Engineer: The target is the polyhydroxyalkanoic acid system protein from a Planctomycetota bacterium, and the binder is a nanobody.

Target sequence: MPRFSVEVPHSLTQEEAVGRVQGLLQRVKDKYQDQVSELEEAWTDNVLAFKFKTYGFKIGGKLTAAANNVKIDGELPIAAMMFKGRIEQTIRDELAKRLA

Starting nanobody sequence: QVQLQESGGGLVQAGGSLRLSCAASGTLFNVRGRGWYRQAPGKEREFVATIIESGLTEYADSVKGRFTISRDNAKNTVYLQMNSLKPEDTAVYYCAVLRPDPLVPGRLIMYWGQGTQVTVSS

Predicted starting complex, target first:
Amino acid sequence: MPRFSVEVPHSLTQEEAVGRVQGLLQRVKDKYQDQVSELEEAWTDNVLAFKFKTYGFKIGGKLTAAANNVKIDGELPIAAMMFKGRIEQTIRDELAKRLA
Amino acid sequence: QVQLQESGGGLVQAGGSLRLSCAASGTLFNVRGRGWYRQAPGKEREFVATIIESGLTEYADSVKGRFTISRDNAKNTVYLQMNSLKPEDTAVYYCAVLRPDPLVPGRLIMYWGQGTQVTVSS
Repeated sequence: MPRFSVEVPHSLTQEEAVGRVQGLLQRVKDKYQDQVSELEEAWTDNVLAFKFKTYGFKIGGKLTAAANNVKIDGELPIAAMMFKGRIEQTIRDELAKRLA
Repeated sequence: QVQLQESGGGLVQAGGSLRLSCAASGTLFNVRGRGWYRQAPGKEREFVATIIESGLTEYADSVKGRFTISRDNAKNTVYLQMNSLKPEDTAVYYCAVLRPDPLVPGRLIMYWGQGTQVTVSS
């Protein structure tokens, strides 16, 4: 399964970073509400496991809010790799806004 | 419903170049992306390059700086210019088109060509 990865540094405390990322899921839902379904999330401490469906593709992965950065690792179906750059840039932009 | 025909493959020495073409026909409206994938013997098919409807391009890390995707919308054709070829680039190269599923709103479907062999000798 092909993968994608995004990492954004921050100057927050880890606790602050976790708090800032709490709204990320709602922003993704709002921005893609016509195209996103079957959204699931599960937080364990500073790690968010997520999965959702978009354009008929199942996307899944985890977000880790660490002391100096936030990292997202996920899997894409081979067809969705055509959008990998768009996906990574959108995630990076949204994370940077949340962590600023 | 979409037919894709690759051409331009062949045998080339390492360091050489090839240009692949993919002509598309059939129902091509609302195409969201066009691209190239490849499959080496014993490996899974992997992404190589794409150009999406806006004109933005994306490349696999292994080919960045060596491969260039382009398109001619009037001819419904995409091209892959492959420079500085390495033996590791040896594979069957597949053209692919991604478009909306006419039967399932919101779903995209991938169409594949039959592939063209690229062999890079050392």

Analyst: Structures and binding effects here are all computed predictions; none of them has been measured.

Engineer: The first design has four mutations: T to P at position 50 and E to S at position 58 in CDR2, and L to G at position 98 and L to D at position 108 in CDR3. In the parent, T50 packs against the target's M82, and E58 only grazes its G85. L98 covers the target's M82 and F83, while L108 packs on its Y55 and F57 and shares a backbone hydrogen bond with Y55. Classify this variant as affinity-enhancing, affinity-reducing or neutral.

Analyst: Affinity-reducing, by prediction, so the starting design remains the parent. The model finds no reliable placement for the new side chains. A likely factor is the loss of greasy surface in CDR3: glycine has no side chain to cover M82 and F83, and aspartate puts a charge beside aromatic rings. The four changes can't be separated.

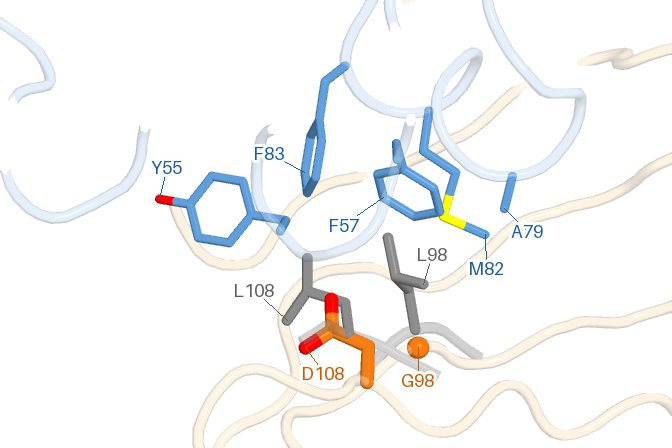
L to G at position 98 and L to D at position 108, laid onto the earlier design's pose, with the target's Y55, F57, M82 and F83; old side chains are gray, new ones orange and target residues blue. Throughout, dashed lines are the polar contacts of just the one model drawn; the description keeps to bonds found in a majority of the models.

Engineer: Next, S to E at position 54 in CDR2 and L to M at position 98 in CDR3. S54 has no lasting contact with the target, and L98 packs on its M82 and F83. How does the pair alter the way the binder recognises the target?

Analyst: Recognition is predicted to improve, and this design becomes the parent. E54 forms a salt bridge with the target's R86, and M98 now reaches F57 and A79 as well as M82 and F83. Y37 and T50 also gain hydrogen bonds to the target's backbone, at A79 and M82. Opposite charges at 54 and a long, flexible side chain at 98 probably both suit this surface, though their shares are unknown.

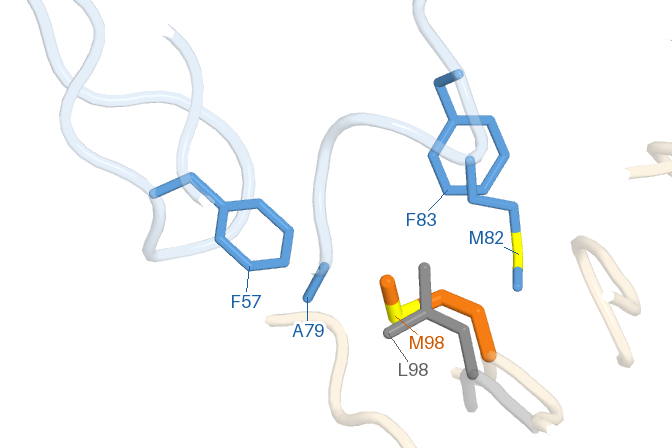
L to M at position 98, beside the target's F57, A79, M82 and F83.

Engineer: On that parent, G to Y at position 106 and L to M at position 108, both in CDR3. G106 just brushes the target's Y55. L108 packs on Y55 and F83 and keeps its backbone hydrogen bond with Y55. Verdict?

Analyst: Detrimental, according to the prediction; the parent stays. Y106 does find contacts, packing on the target's D34 and making a backbone hydrogen bond with G56. M108 packs on Y55 and F57, but loses F83 and the backbone bond to Y55. Those losses may outweigh the gains, though the contacts don't settle it.

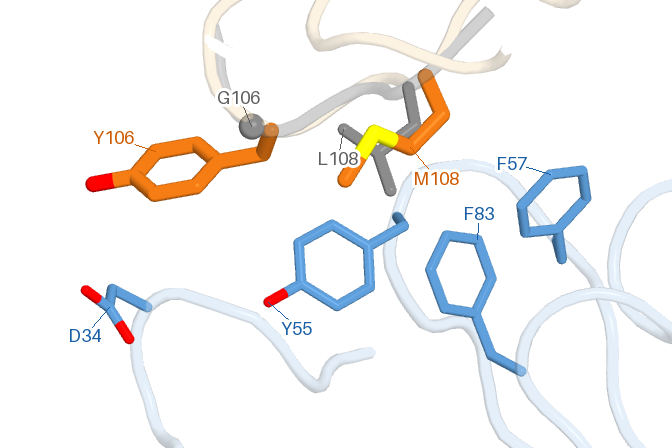
G to Y at position 106 and L to M at position 108, with the target's D34, Y55, F57 and F83.

Engineer: Now G to D at position 33 and G to Y at position 35 in CDR1, T to I at position 50 in CDR2, and G to P at position 106 in CDR3. The glycines make only light contact: G33 with the target's M82 and F83, G35 with M82, G106 with Y55. T50 packs on M82 and its side chain bonds to that residue's backbone. Characterise the effect on binding.

Analyst: Unfavourable: binding is predicted to suffer badly, and the parent is kept. None of the four new residues gets a dependable position in the model. Each glycine is replaced by something larger where the binder passes close to the target, so crowding is a plausible cause. No single mutation can be blamed.

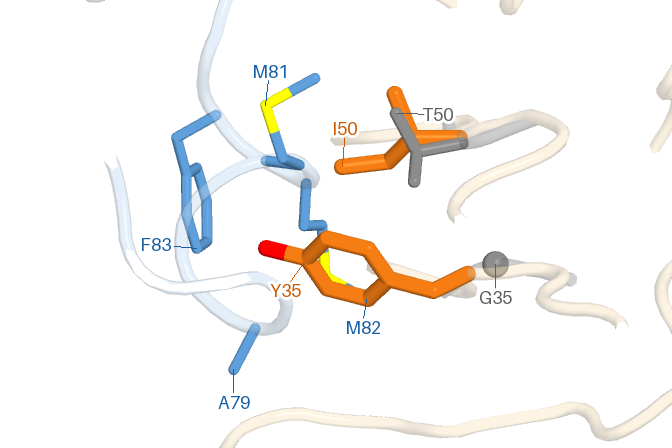
G to Y at position 35 and T to I at position 50, laid onto the earlier design's pose, near the target's A79, M81, M82 and F83.

Engineer: From the same parent, E to L at position 58 in CDR2, with L to M at position 108 in CDR3 again. E58 now holds a salt bridge with the target's K84, and L108 has its Y55 and F83 contacts. Is this harmful or helpful?

Analyst: Harmful, apparently, and by a large predicted margin. The parent doesn't change. The model gives no trustworthy contacts for either new residue. Leucine has neither a charge for K84 nor a polar group for hydrogen bonding, which may explain part of the drop.

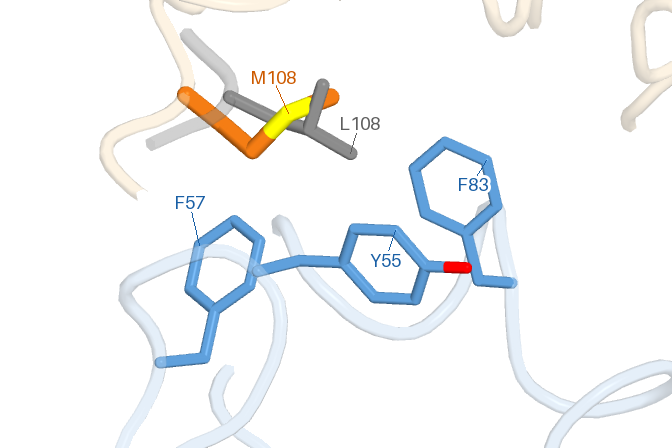
L to M at position 108, with the target's Y55, F57 and F83.

Engineer: Two CDR3 mutations next: M to L at position 98 and M to Y at position 110. M98 packs on the target's F57, A79, M82 and F83, and M110 on A79 and M82. How would they change the interaction?

Analyst: They would weaken it severely, the prediction says, so the parent holds. Neither new side chain can be placed with confidence. Tyrosine is bulkier and more rigid than methionine, so it may not fit against A79 and M82, but the leucine could also contribute.

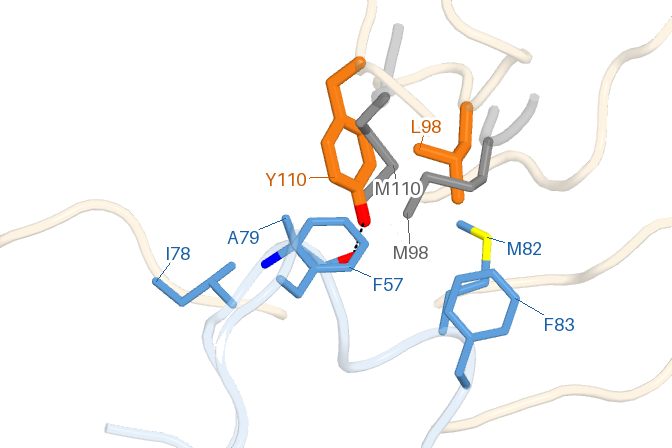
M to L at position 98 and M to Y at position 110, around the target's F57, I78, A79, M82 and F83.

Engineer: Then R to F at position 32 and R to W at position 34 in CDR1, with T to G at position 50 and E to D at position 58 in CDR2. R32 packs on the target's F83, and R34 hardly meets M82. T50 has its packing and hydrogen bond at M82, and E58 its salt bridge with K84. Classify the variant.

Analyst: Affinity-enhancing, by prediction, and it becomes the parent. F32 packs on the target's Y55, F83 and R86, a wider spread than the arginine had. W34 still hardly meets M82, D58 keeps the salt bridge with K84, and G50 gives up its contacts. F47 gains packing on M82, while L108 loses F83. The broad aromatic face of F32 may help offset the loss at 50, but the gain belongs to the group.

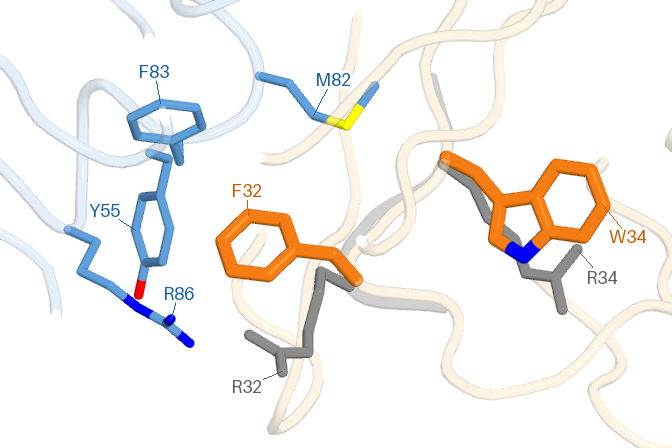
R to F at position 32 and R to W at position 34, with the target's Y55, M82, F83 and R86.

Engineer: On the new parent, I to F at position 52 in CDR2 and R to K at position 107 in CDR3. I52 packs on the target's M82, F83 and R86, and R107 on Y55 and G56. How does this alter recognition?

Analyst: Recognition is predicted to worsen sharply, and the parent stands. The new contacts can't be read reliably. Phenylalanine is larger than isoleucine and may be too big for the space at 52, though the lysine came with it.

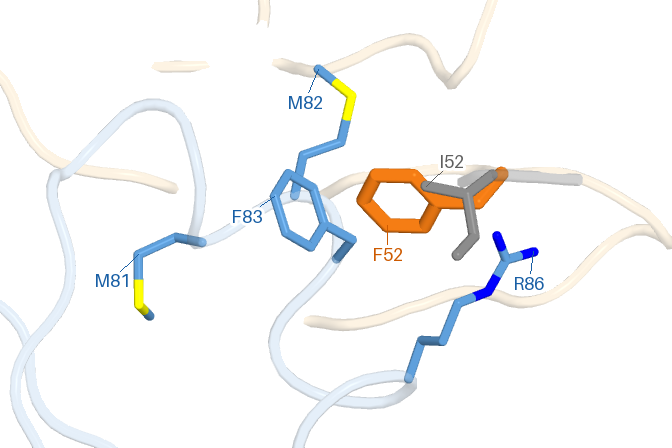
I to F at position 52, laid onto the earlier design's pose, near the target's M81, M82, F83 and R86.

Engineer: F to N at position 32 in CDR1 and I to Y at position 52 in CDR2. F32 packs on the target's Y55, F83 and R86, and I52 on M82, F83 and R86. Verdict?

Analyst: Detrimental, with a large predicted loss; the parent remains. The model can't fix either residue in place. Asparagine is short and polar, so it probably covers F83 poorly, and tyrosine again adds bulk at 52.

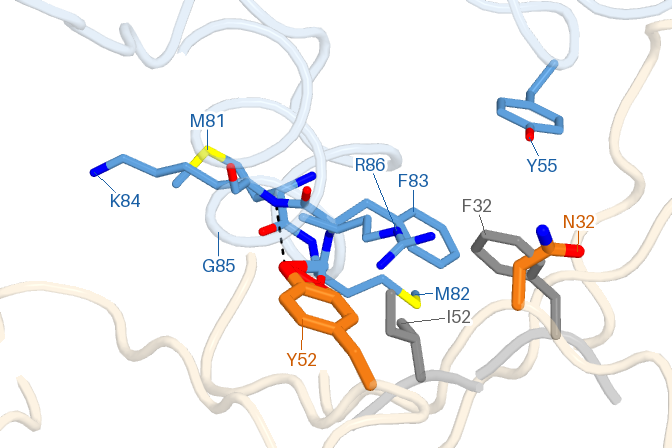
F to N at position 32 and I to Y at position 52, with the target's Y55, M82, F83 and R86.

Engineer: Four mutations: G to M at position 33 in CDR1, E to D at position 53 and L to W at position 56 in CDR2, and G to V at position 106 in CDR3. G33 skims the target's M82 and G106 its Y55. E53 forms a salt bridge with R86, and L56 packs on R86. Characterise the effect.

Analyst: Unfavourable: predicted binding falls steeply, and the parent is retained. No new contact is firm enough to describe. Aspartate is shorter than glutamate and may reach R86 less well, but with four changes at once that is only one possibility.

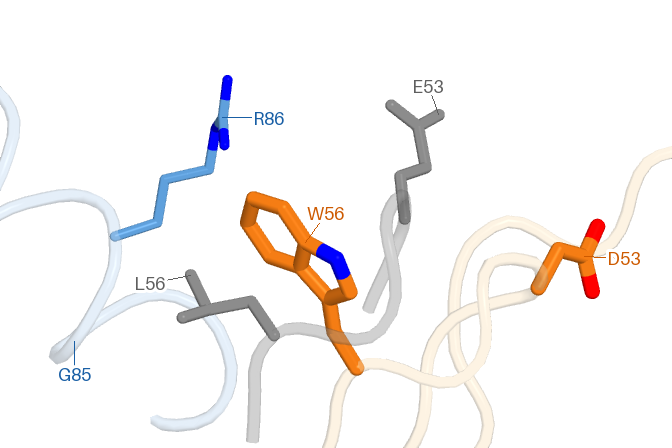
E to D at position 53 and L to W at position 56, beside the target's G85 and R86.

Engineer: I to Q at position 52 and E to Y at position 54 in CDR2, with M to I at position 98 and R to L at position 107 in CDR3. I52 packs on the target's M82, F83 and R86, E54 pairs with R86, M98 covers F57, A79, M82 and F83, and R107 packs on Y55 and G56. Harmful or helpful?

Analyst: Harmful, apparently, with another large drop predicted. The parent is unchanged, and the variant's contacts stay unresolved. Glutamine's polar end is a poor match for the greasy M82 and F83, which may be part of the cause.

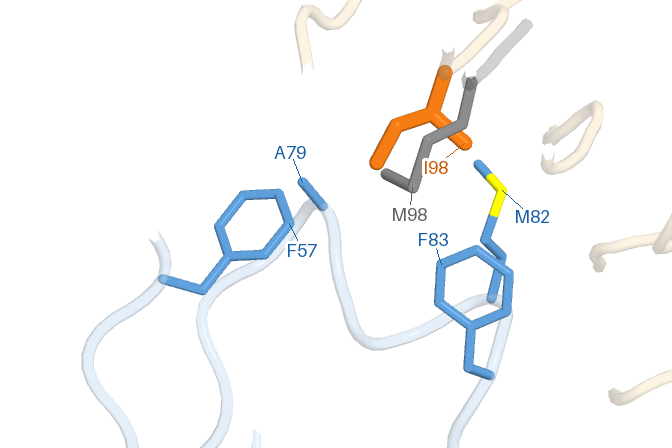
M to I at position 98, with the target's F57, A79, M82 and F83.

Engineer: G to F at position 33 in CDR1 and M to L at position 98 in CDR3. G33 only skims the target's M82, while M98 has its four packing partners. How would this change the interaction?

Analyst: It would weaken it, the model predicts, so the parent stays. F33 packs on the target's F57, I78 and A79, L98 is left with Y55, and the whole binder sits differently. The large ring at 33 may be what displaces it. New contacts there don't make up for the change.

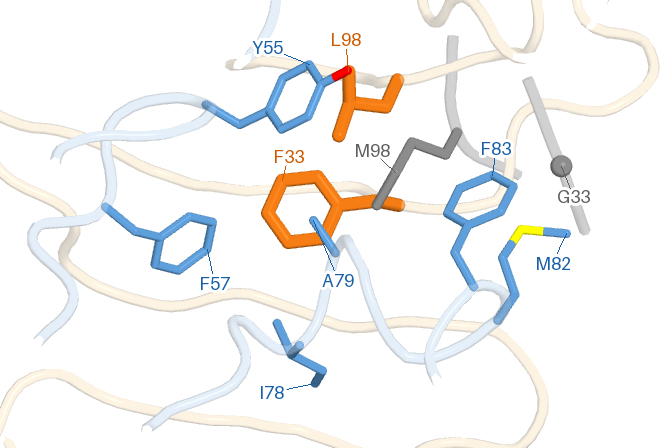
G to F at position 33 and M to L at position 98, with the target's Y55, F57, I78, A79, M82 and F83.

Engineer: F to Y at position 32 in CDR1, and R to K at position 107 in CDR3. F32 packs on the target's Y55, F83 and R86, and R107 on Y55 and G56. Classify it.

Analyst: Affinity-reducing, by prediction, and the parent is kept. Y32 holds Y55 and F83 but drops R86, and K107 makes only faint contact with Y55 and G56. Lysine keeps the charge but lacks arginine's broad, flat end, which may explain the thinner packing.

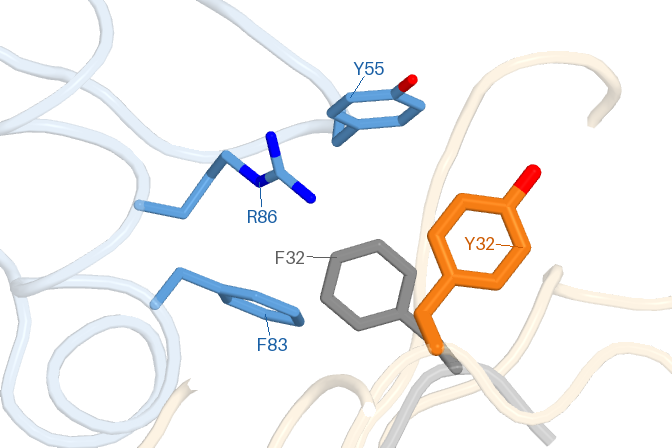
F to Y at position 32, with the target's Y55, F83 and R86.

Engineer: F to W at position 32 and G to K at position 35, both in CDR1. F32 has the same three partners, and G35 lies lightly against the target's M82. How does the pair alter recognition?

Analyst: Recognition is predicted to worsen greatly, leaving the parent in place. Neither side chain gets a credible position. Lysine brings length and charge next to a greasy methionine, a likely problem, though the larger tryptophan may add to it.

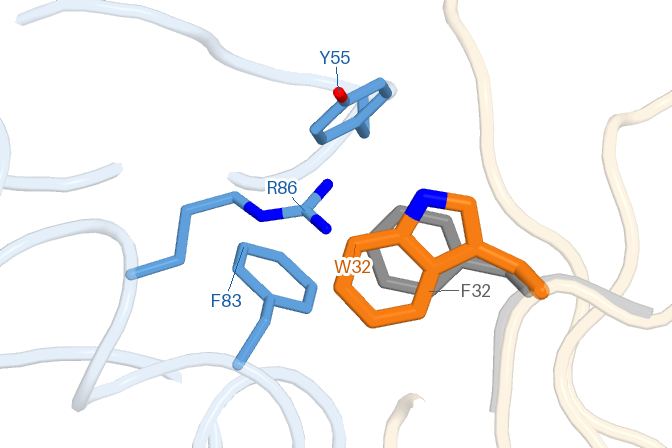
F to W at position 32, laid onto the earlier design's pose, with the target's Y55, F83 and R86.

Engineer: F to R at position 32 in CDR1, which restores the starting residue, and M to V at position 110 in CDR3. F32 packs on the target's Y55, F83 and R86, and M110 on A79 and M82. Verdict?

Analyst: Beneficial, in the prediction, and this is the new parent. R32 packs on F83 alone, and V110 on A79 alone. L108 gains F57, but R45 loses I78 and I52 loses M82. The contacts mostly shrink, so they don't explain the improvement.

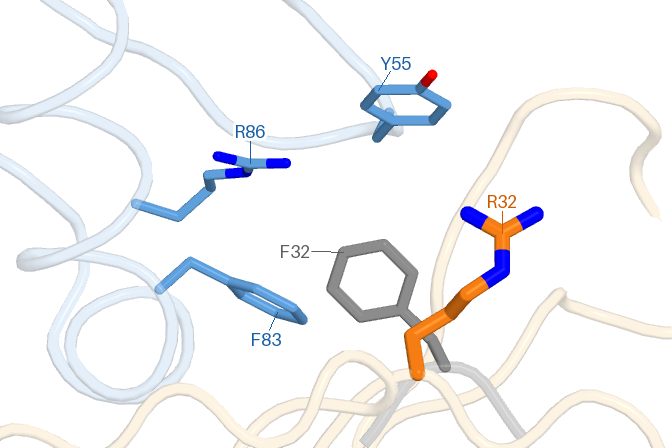
F to R at position 32, with the target's Y55, F83 and R86.

Engineer: On that parent, D to T at position 58 in CDR2 and L to P at position 108 in CDR3. D58 has a salt bridge with the target's K84 and a hydrogen bond to the backbone of G85, but lies close to the like-charged E88. L108 packs on Y55, F57 and F83 and shares the backbone bond with Y55. Characterise the effect.

Analyst: Favourable: binding is predicted to improve, and the design is carried forward. T58 keeps the bond to G85's backbone without the salt bridge, and P108 packs on G56 and F57. R45 regains I78, V110 adds F57, and G106's backbone bonds to K53. In exchange, E54 loses its salt bridge with R86, M98 loses A79 and R107 loses Y55. Removing a negative charge near E88 may help, but the proline's share is unknown.

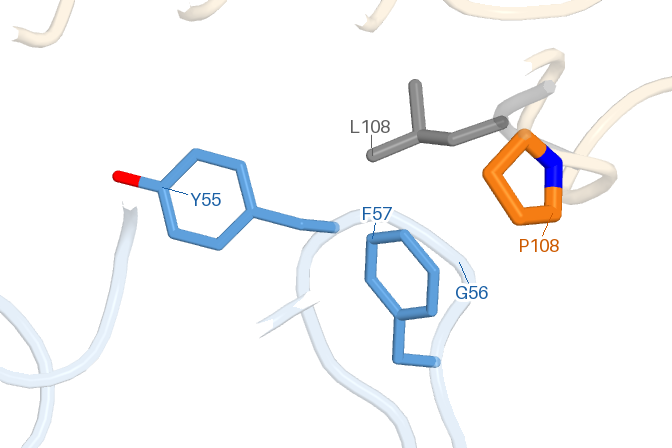
L to P at position 108, with the old binder laid onto the new pose, near the target's Y55, G56 and F57.

Engineer: Which design is best overall, and how does it differ from the start?

Analyst: This latest one, predicted to be far better than the start. It carries W34, G50, E54, T58, M98, P108 and V110; position 32 is arginine again.

Final nanobody sequence: QVQLQESGGGLVQAGGSLRLSCAASGTLFNVRGWGWYRQAPGKEREFVAGIIEEGLTTYADSVKGRFTISRDNAKNTVYLQMNSLKPEDTAVYYCAVMRPDPLVPGRPIVYWGQGTQVTVSS

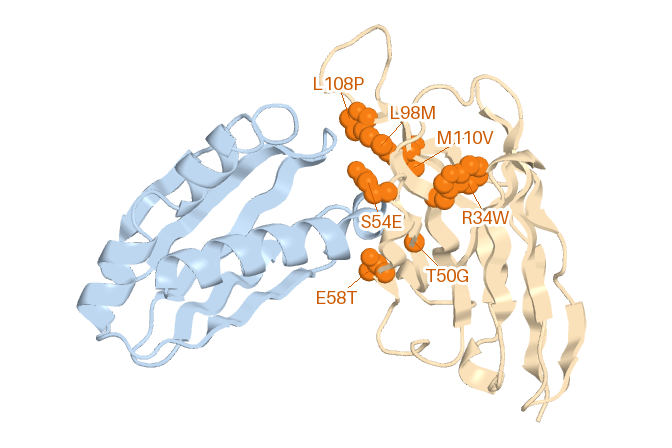
The whole final complex, target pale blue and binder pale orange, with the side chains that differ from the start as orange spheres.

Engineer: What does this target want from a binder?

Analyst: The predictions favor a greasy core against the target's I78, A79, M82 and F83, extending to Y55 and F57. M98 is central: leucine, isoleucine and glycine there all appear in losing designs. I52 should stay, since phenylalanine, tyrosine and glutamine each come with large losses. At 110, compact valine is favored and tyrosine is not. Y37, R45 and F47 support this core from the framework and were never varied.

At the edge, position 32 accepts arginine or phenylalanine, while asparagine, tyrosine and tryptophan sit in losing designs. Position 58 wants a side chain that can pair with K84 or bond to G85's backbone, so glutamate, aspartate or threonine rather than leucine. E54 arrived with a gain, although its salt bridge with R86 is absent from the final model. R107 is better left alone, and at 108 proline is favored over methionine or aspartate.

Avoid bulk at 33, 35 and 106, where every replacement of glycine coincides with a loss; glycine also suits 50 better than proline or isoleucine. Every design combined mutations, so these are leanings for each position, not isolated effects.